Interviewer: The target is an XRE family transcriptional regulator from Bacillota: MILTEEIENSLKNEAEIDDLLKQIHDMDFSEYIHHLFEKYHLKEADIIRKSGLERTYAYKIIRGEKGKNAKDKIYRLALAMNLTQKETNHLLSLNNAGDLYPHNARDLILLNGLLKKQTVEEVNIELYNHDLEPLKD

The starting nanobody, numbered sequentially, is: QVQLVESGGGLVQAGGSLRLSCTASGRTSSINSMAWFRQAPGKEREFLATVRWKDDKTYYMDSVKGRFTISRDKGKNTVYLQMDSLKPEDTAVYYCTASALEPIPTFYWGQGTQVTVSS

This is the structural model for those sequences.
């Protein structure tokens, strides 16, 4: 299994394109998020609890099901999992939910939350402080 | 850069009241909100209420709305949590927090104060 970041690093290190083409595996949302659970040794139950999402609905999101406010709900999971900006935007992309874009005021607060490893509640306080919508659950 | 000290915790009977205080010191001019959280044994930290510095607007979690009141003393860097109609389920360590703009939001936390509600 090869990730976008690994592909980019290999290209920067002058890897041959033919060798990379043999390694490409297009992970769907469910495959990628489970890879992240393994990478960081995370338990789904713990992450769902920290995310503040309703349990049954959270499992549906983890399986890749699309739904209302998917961006905010995926972001809640990403915060709970302590993911990087790149990992979070990759999950959002795989769900077609729209990237976190630093020139958008709300998204900038969300990106700061990932960088500072804030909790969902801390991010919501900052959103409230700036008259922005809280993270949907 | 910001230090927070909570006080006012203690033992109280169910149905009783307590008022918690939290005083900020250090670089307090950058504070843009203060909030209260609590953590019961074996549970995750739980947000309770926040007050925004610029306009004193407040927000409460449903579980405490109507029983708890957050307020501040504008002349001091102090926030209060008035807790009425206390229940044994309110037993927890209560933490004060401050959001400061430096220049990106940074959260500061107090050491916590124990509240124990006996039945």
């Amino acid at each position: 299994m090869i990730l976008t970041e690994e592909i980019e690093n290999s290209l920067k290190n002058e890897a041959e394109i033919d060798d990379l083409l043999k390694q490409i595996h297009d992970m769907d949302f469910s495959e990628y998020i489970h890879h992240l659970f393994e990478k960081y040794h995370l338990k789904e139950a713990d992450i769902i609890r920290k995310s503040g999402l309703e349990r049954t609905y959270a499992y549906k999101i983890i399986r890749g099901e699309k739904g209302k406010n998917a961006k905010d709900k995926i972001y809640r999971l990403a915060l709970a999992m302590n993911l990087t900006q790149k990992e979070t935007n990759h999950l959002l992309s795989l769900n077609n939910a729209g990237d976190l874009y630093p020139h958008n005021a709300r998204d900038l607060i969300l990106l700061n939350g990932l960088l500072k490893k804030q909790t969902v509640e801390e991010v919501n306080i900052e959103l409230y402080n700036h008259d922005l919508e809280p993270l949907k659950d | 850069q910001v230090q927070l000290v909570e006080s006012g915790g203690g033992l109280v009977q169910a149905g009783g009241s307590l008022r918690l205080s939290c005083t900020a010191s250090g670089r307090t001019s950058s504070i843009n909100s203060m909030a209260w959280f609590r953590q019961a044994p074996g549970k995750e930290r739980e947000f309770l209420a926040t007050v925004r510095w610029k306009d004193d607007k407040t927000y409460y979690m449903d579980s405490v709305k109507g029983r708890f009141t957050i307020s501040r003393d504008k002349g001091k860097n102090t926030v209060y949590l008035q807790m009425d109609s206390l229940k044994p389920e309110d037993t927890a360590v209560y933490y004060c927090t401050a959001s400061a703009l430096e220049p990106i939001p940074t959260f500061y936390w107090g050491q916590g104060t124990q509240v124990t509600v006996s039945s």

Designer: All structures and effects on binding here are computed predictions, not measurements.

Interviewer: Does T50Y+I104L bring about stronger binding than the starting design's?

Designer: Yes, stronger binding is predicted, so this candidate becomes the incumbent. In CDR2, T50 rests against target Y128; tyrosine also reaches I125 and hydrogen-bonds to N129. In CDR3, L104 gives up isoleucine's contact with target N112 and only grazes K116. Tyrosine looks the likelier contributor, though the substitutions come together.

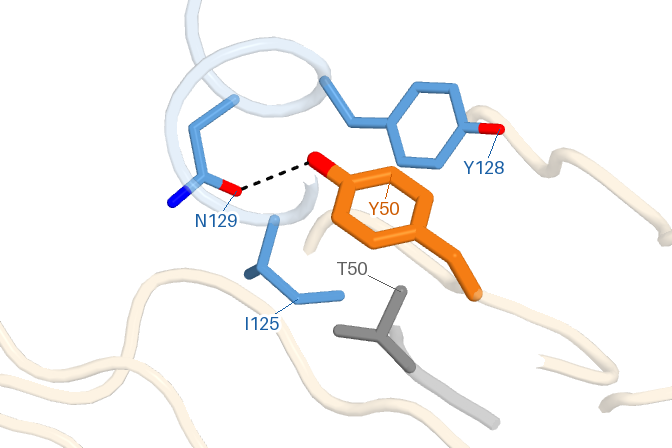
T50Y beside target I125, Y128 and N129, with the old side chain gray, the new one orange and target residues blue. Only one of the repeated predictions is pictured each time, with dashes for its possible hydrogen bonds; the text follows the consensus of the predictions, so the two can differ.

Interviewer: Is binding better after S33R+Y59H, or not?

Designer: Not. It's predicted to be far worse, with no reliable placement on the target. In the incumbent, CDR1's S33 hydrogen-bonds to target N129 and CDR2's Y59 lies against target Y128. Arginine may be too long for serine's space, but that is conjecture.

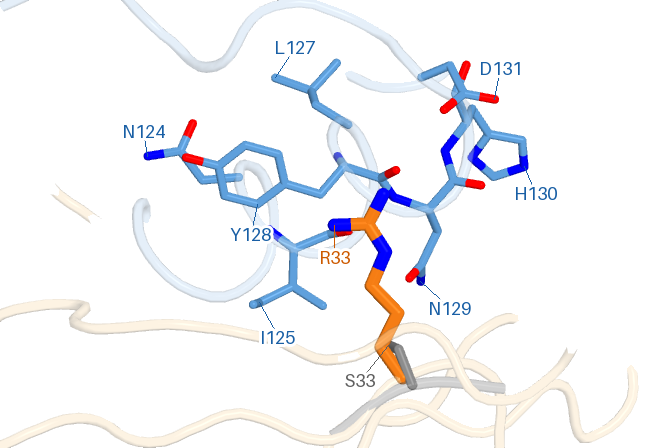
S33R overlaid on the incumbent's pose, near target I125, Y128 and N129.

Interviewer: How would S33P+Y50F change the interaction?

Designer: It likely wouldn't, and the incumbent stays. Both positions lose hydrogen bonds to target N129, but proline nestles against I125 and N129, while phenylalanine still covers I125 and Y128. Nonpolar contact may compensate for the lost bonds.

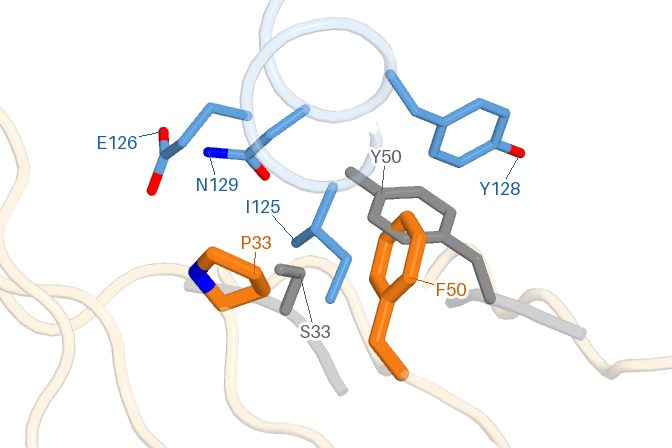
S33P+Y50F with target I125, E126, Y128 and N129.

Interviewer: Is L101G+T106D likely to make the binder stickier?

Designer: Yes, likely stickier, and both substitutions carry forward. Neither CDR3 position has a steady target contact beforehand, and G101 still has none. D106, however, forms a salt bridge with target K116, which also gains hydrogen bonds to the binder's backbone at L104 and P105. Charge pairing may anchor the loop, and glycine's flexibility could help it settle.

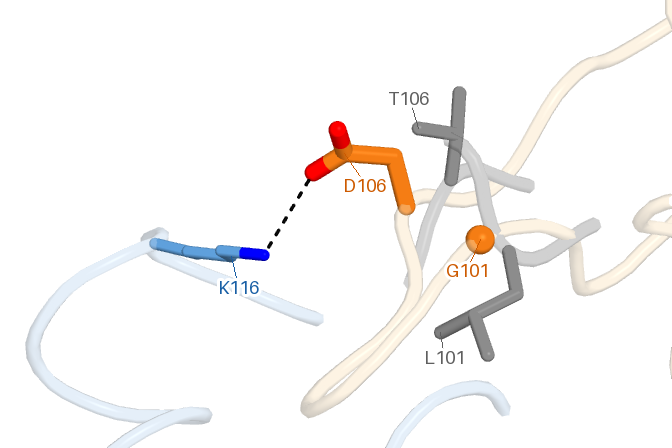
L101G+T106D with target K116.

Interviewer: Is binding worse or better with S99L+F107Y?

Designer: Far worse, in the prediction. In CDR3, leucine replaces serine's hydrogen bond to target N129 with packing against E126 and N129. Y107 retains target E122 and I125 and bonds to E122's backbone, but leaves Q118. The binder's framework W109 loses its hydrogen bond to E122, so the added bulk may disturb neighbors.

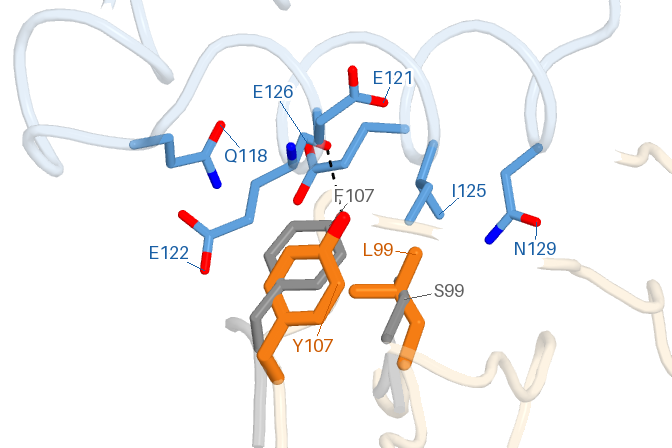
S99L+F107Y with target E122, I125, E126 and N129.

Interviewer: Does S33H+Y50H bring about stronger binding than the incumbent's?

Designer: No, modelled binding weakens. H33 gains a hydrogen bond to target E126, and H50 still touches I125 and Y128, but both positions stop bonding to N129, as does the binder's S99. The earlier proline and phenylalanine pair tolerates similar losses, so these polar rings perhaps make poorer partners for I125.

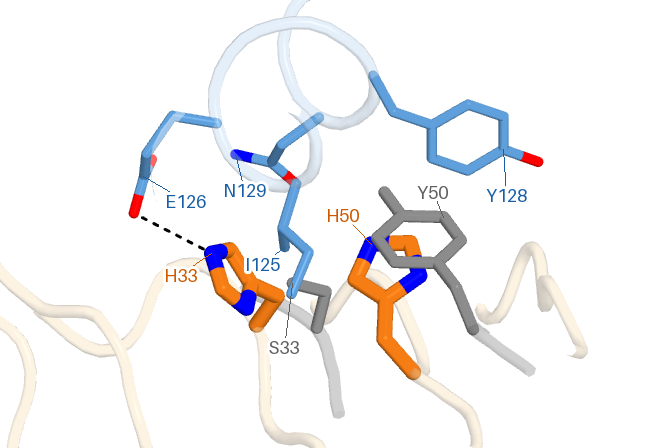
S33H+Y50H with target I125, E126, Y128 and N129.

Interviewer: Is binding better after P105H+F107Y, or not?

Designer: Not. The prediction is worse. Both new CDR3 side chains hydrogen-bond to target E126, but position 105 loses its backbone bond to K116, and the binder's L104 lets go of N112 and K116. Proline's rigidity may hold the loop in a useful shape.

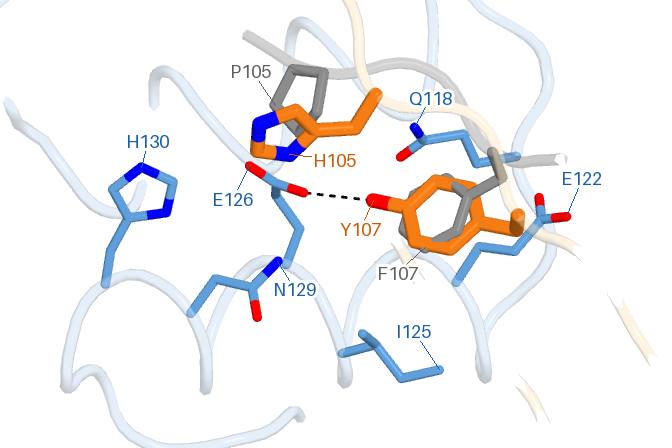
P105H+F107Y with target E122, I125 and E126.

Interviewer: How would S99R+P105D change the interaction?

Designer: It would be expected to weaken it greatly; no dependable complex emerges. The incumbent's small S99 bonds to target N129, and its P105 sits against E126. Arginine could crowd the first site, while aspartate would bring negative charge up to a glutamate.

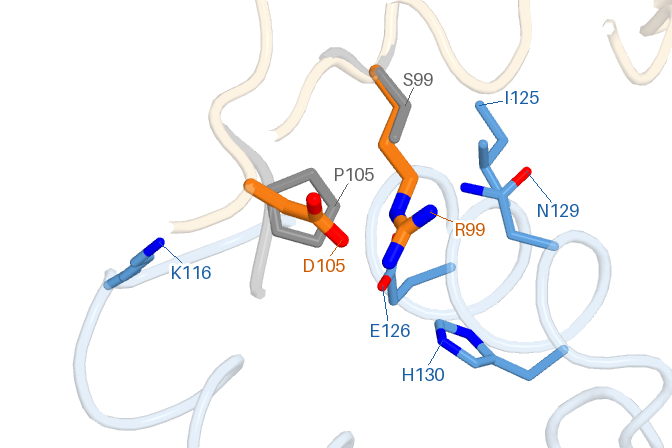
S99R+P105D overlaid on the incumbent's pose, near target K116, E126 and N129.

Interviewer: Is R52E+L104P likely to make the binder stickier?

Designer: No, likely far less sticky, and its position on the target is uncertain. CDR2's R52 bonds to the backbone of target Y128 and N129 and pairs with D131, which glutamate would probably repel. Proline also lacks the backbone hydrogen of ordinary residues and could distort the loop where L104 meets target L108, N112 and K116.

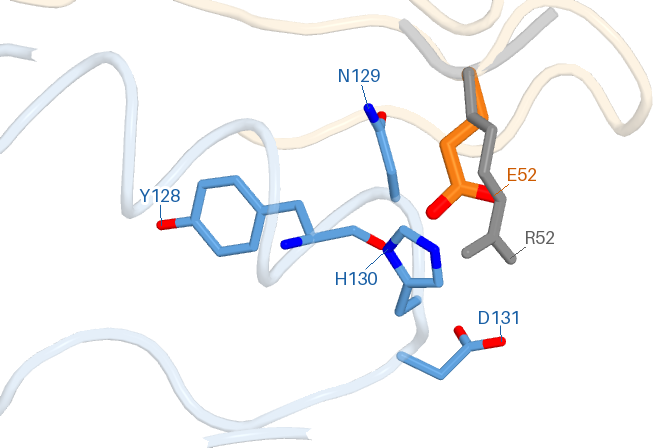
R52E overlaid on the incumbent's pose, near target Y128, N129 and D131.

Interviewer: Is binding worse or better with Y50R+T97S?

Designer: Worse, as computed. R50 keeps target Y128 but loses tyrosine's contact with I125 and its hydrogen bonds to N129. At the base of CDR3, S97 gives up only a faint touch on target I125. A flexible, charged chain seems a poor replacement for the ring.

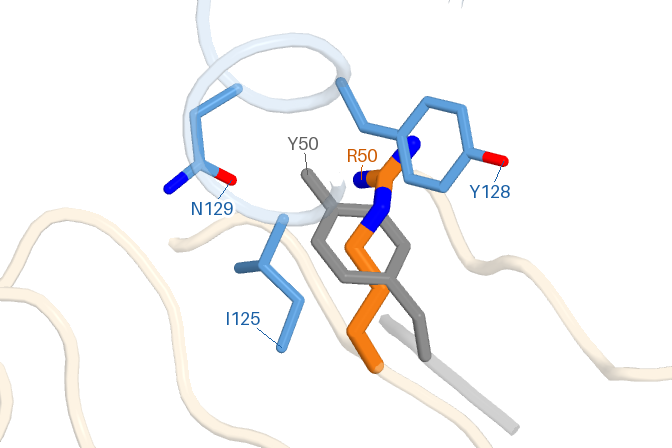
Y50R with target I125, Y128 and N129.

Interviewer: Does Y59Q+L104W bring about stronger binding than the incumbent's?

Designer: Yes, stronger binding is predicted, making this the new incumbent. Q59 lies against target Y128 as tyrosine does. W104 keeps target L108 and N112 and extends to I109, its broad ring plausibly suiting that largely nonpolar patch. The binder's Y50 also gains a bond to Y128's backbone. The improvement comes despite target K116 losing its backbone bonds to positions 104 and 105 and its salt bridge with D106.

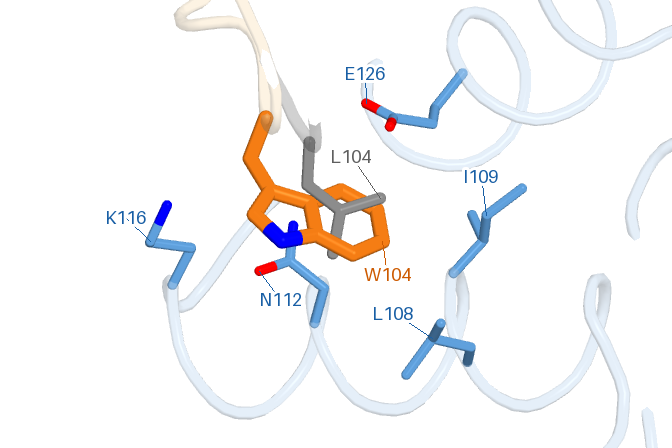
L104W with target L108, I109, N112 and K116.

Interviewer: Is binding better after Q59Y+S99L, or not?

Designer: Not. It's predicted to be worse. Tyrosine at 59 still meets target Y128, but L99 again trades the hydrogen bond to N129 for contact with E126. The binder's W104 slips off target I109 and P105 off E126, suggesting that leucine displaces CDR3.

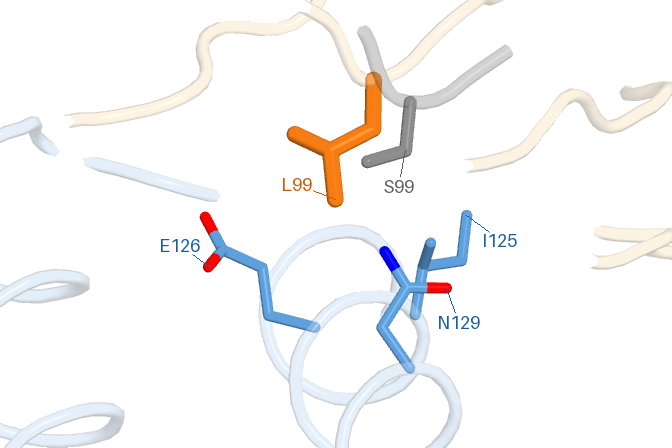
S99L with target I125, E126 and N129.

Interviewer: How would Q59Y+P105L change the interaction?

Designer: It would weaken it sharply, according to the prediction. Position 59 keeps target Y128, and L105 keeps E126 while adding a backbone bond to K116. Yet the binder's W104 loses both L108 and I109, which fits the idea that proline positions its neighbor.

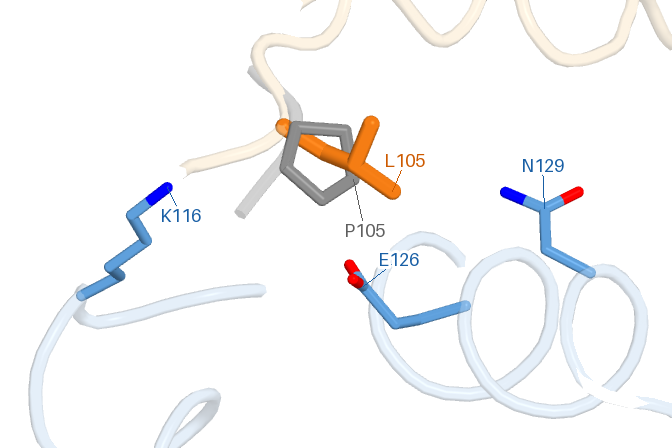
P105L with target K116, E126 and N129.

Interviewer: Is N32Q+Q59Y likely to make the binder stickier?

Designer: No, likely about unchanged, so the incumbent stands. In CDR1, either amide merely brushes target N129, and either residue at 59 touches Y128. The binder's Y50 and W109 lose hydrogen bonds without evident cost. This hints that W104 drives the earlier gain, and that L99 and L105 drive the preceding losses.

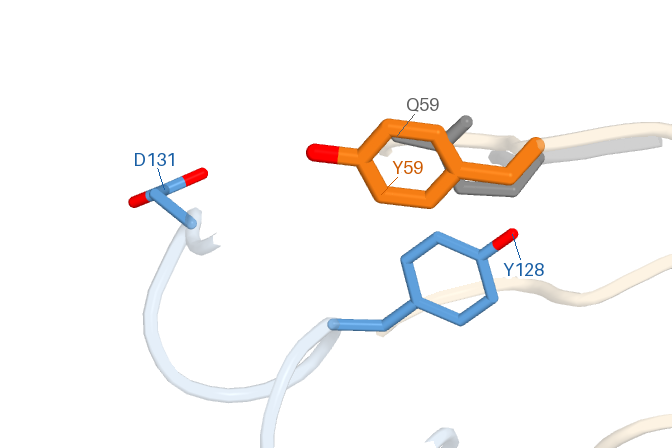
Q59Y with target Y128 and D131.

Interviewer: Is binding worse or better with N32Q+Y50T?

Designer: Worse, the prediction says. Q32 remains at the fringe of the interface. T50 retains only target Y128, giving up I125, N129 and tyrosine's hydrogen bonds. Since N32Q appears harmless in the previous candidate, the missing ring is the probable cause.

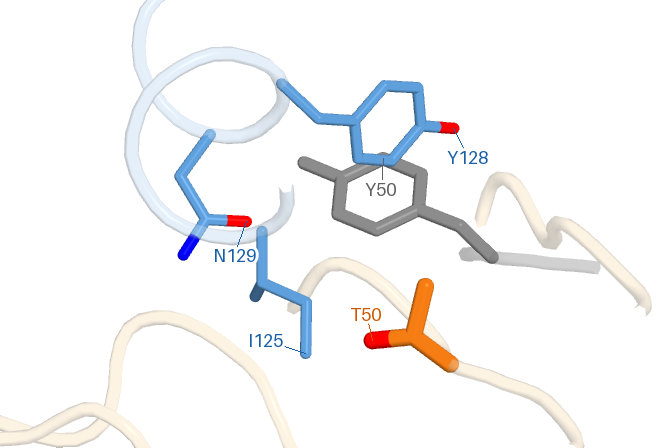
Y50T with target I125, Y128 and N129.

Interviewer: Does S99A+F107L bring about stronger binding than the incumbent's?

Designer: No, predicted binding weakens greatly. Alanine cannot supply serine's hydrogen bond to target N129. L107 still contacts target E122 and I125, but the binder's Y50 loses I125, W104 loses L108, and W109 loses its bond to E122. Smaller side chains may leave the interface loosely filled, though their effects can't be separated.

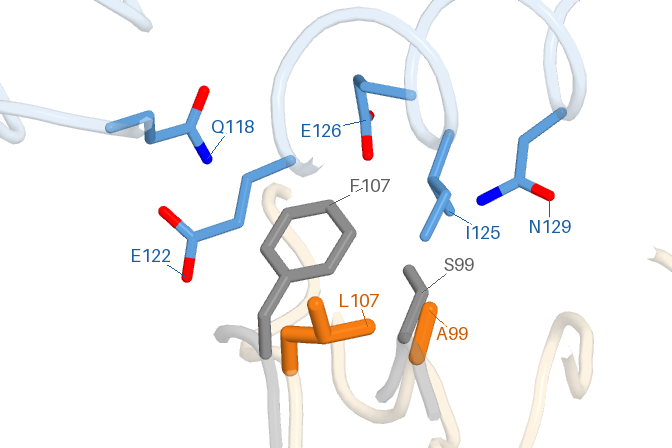
S99A+F107L with target E122, I125 and N129.

Interviewer: Which design comes out best overall?

Designer: The one carrying T50Y+Y59Q+L101G+I104W+T106D, predicted to bind far better than the start, with a confidently modelled interface: QVQLVESGGGLVQAGGSLRLSCTASGRTSSINSMAWFRQAPGKEREFLAYVRWKDDKTQYMDSVKGRFTISRDKGKNTVYLQMDSLKPEDTAVYYCTASAGEPWPDFYWGQGTQVTVSS

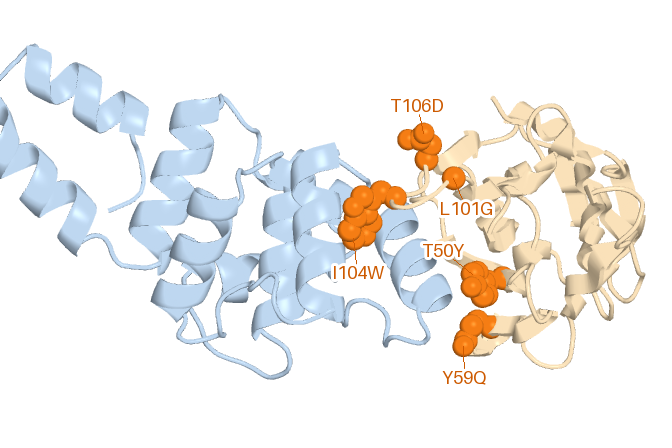
The final complex, with the target pale blue, the binder pale orange and side chains differing from the start as orange spheres.

Interviewer: What does this target want from a binder?

Designer: The predictions favor close coverage of the target helix bearing I125, Y128 and N129. That means tyrosine at binder position 50, or possibly phenylalanine, with F107 against target E122 and I125. Small S33 and S99 supply hydrogen bonds to N129, although proline is tolerated at 33 alongside F50. Positive R52 and K57 pair with target D131.

They also favor a large aromatic residue, W104, on target L108, I109 and N112, with P105 beside it. In the framework, F37 and F47 lie against the target's I125 and Y128 respectively, E44 pairs with R49, and W109 bonds to E122. Positions 32 and 59 seem to accept either amide at the former and glutamine or tyrosine at the latter, and D106's salt bridge appears dispensable once W104 is present.

The predictions disfavor replacing S99, P105 or F107, putting arginine or histidine at 33 or 50, shrinking 50 to threonine, and placing acids near target E126 or D131. Because every candidate pairs substitutions, these individual preferences remain inferences.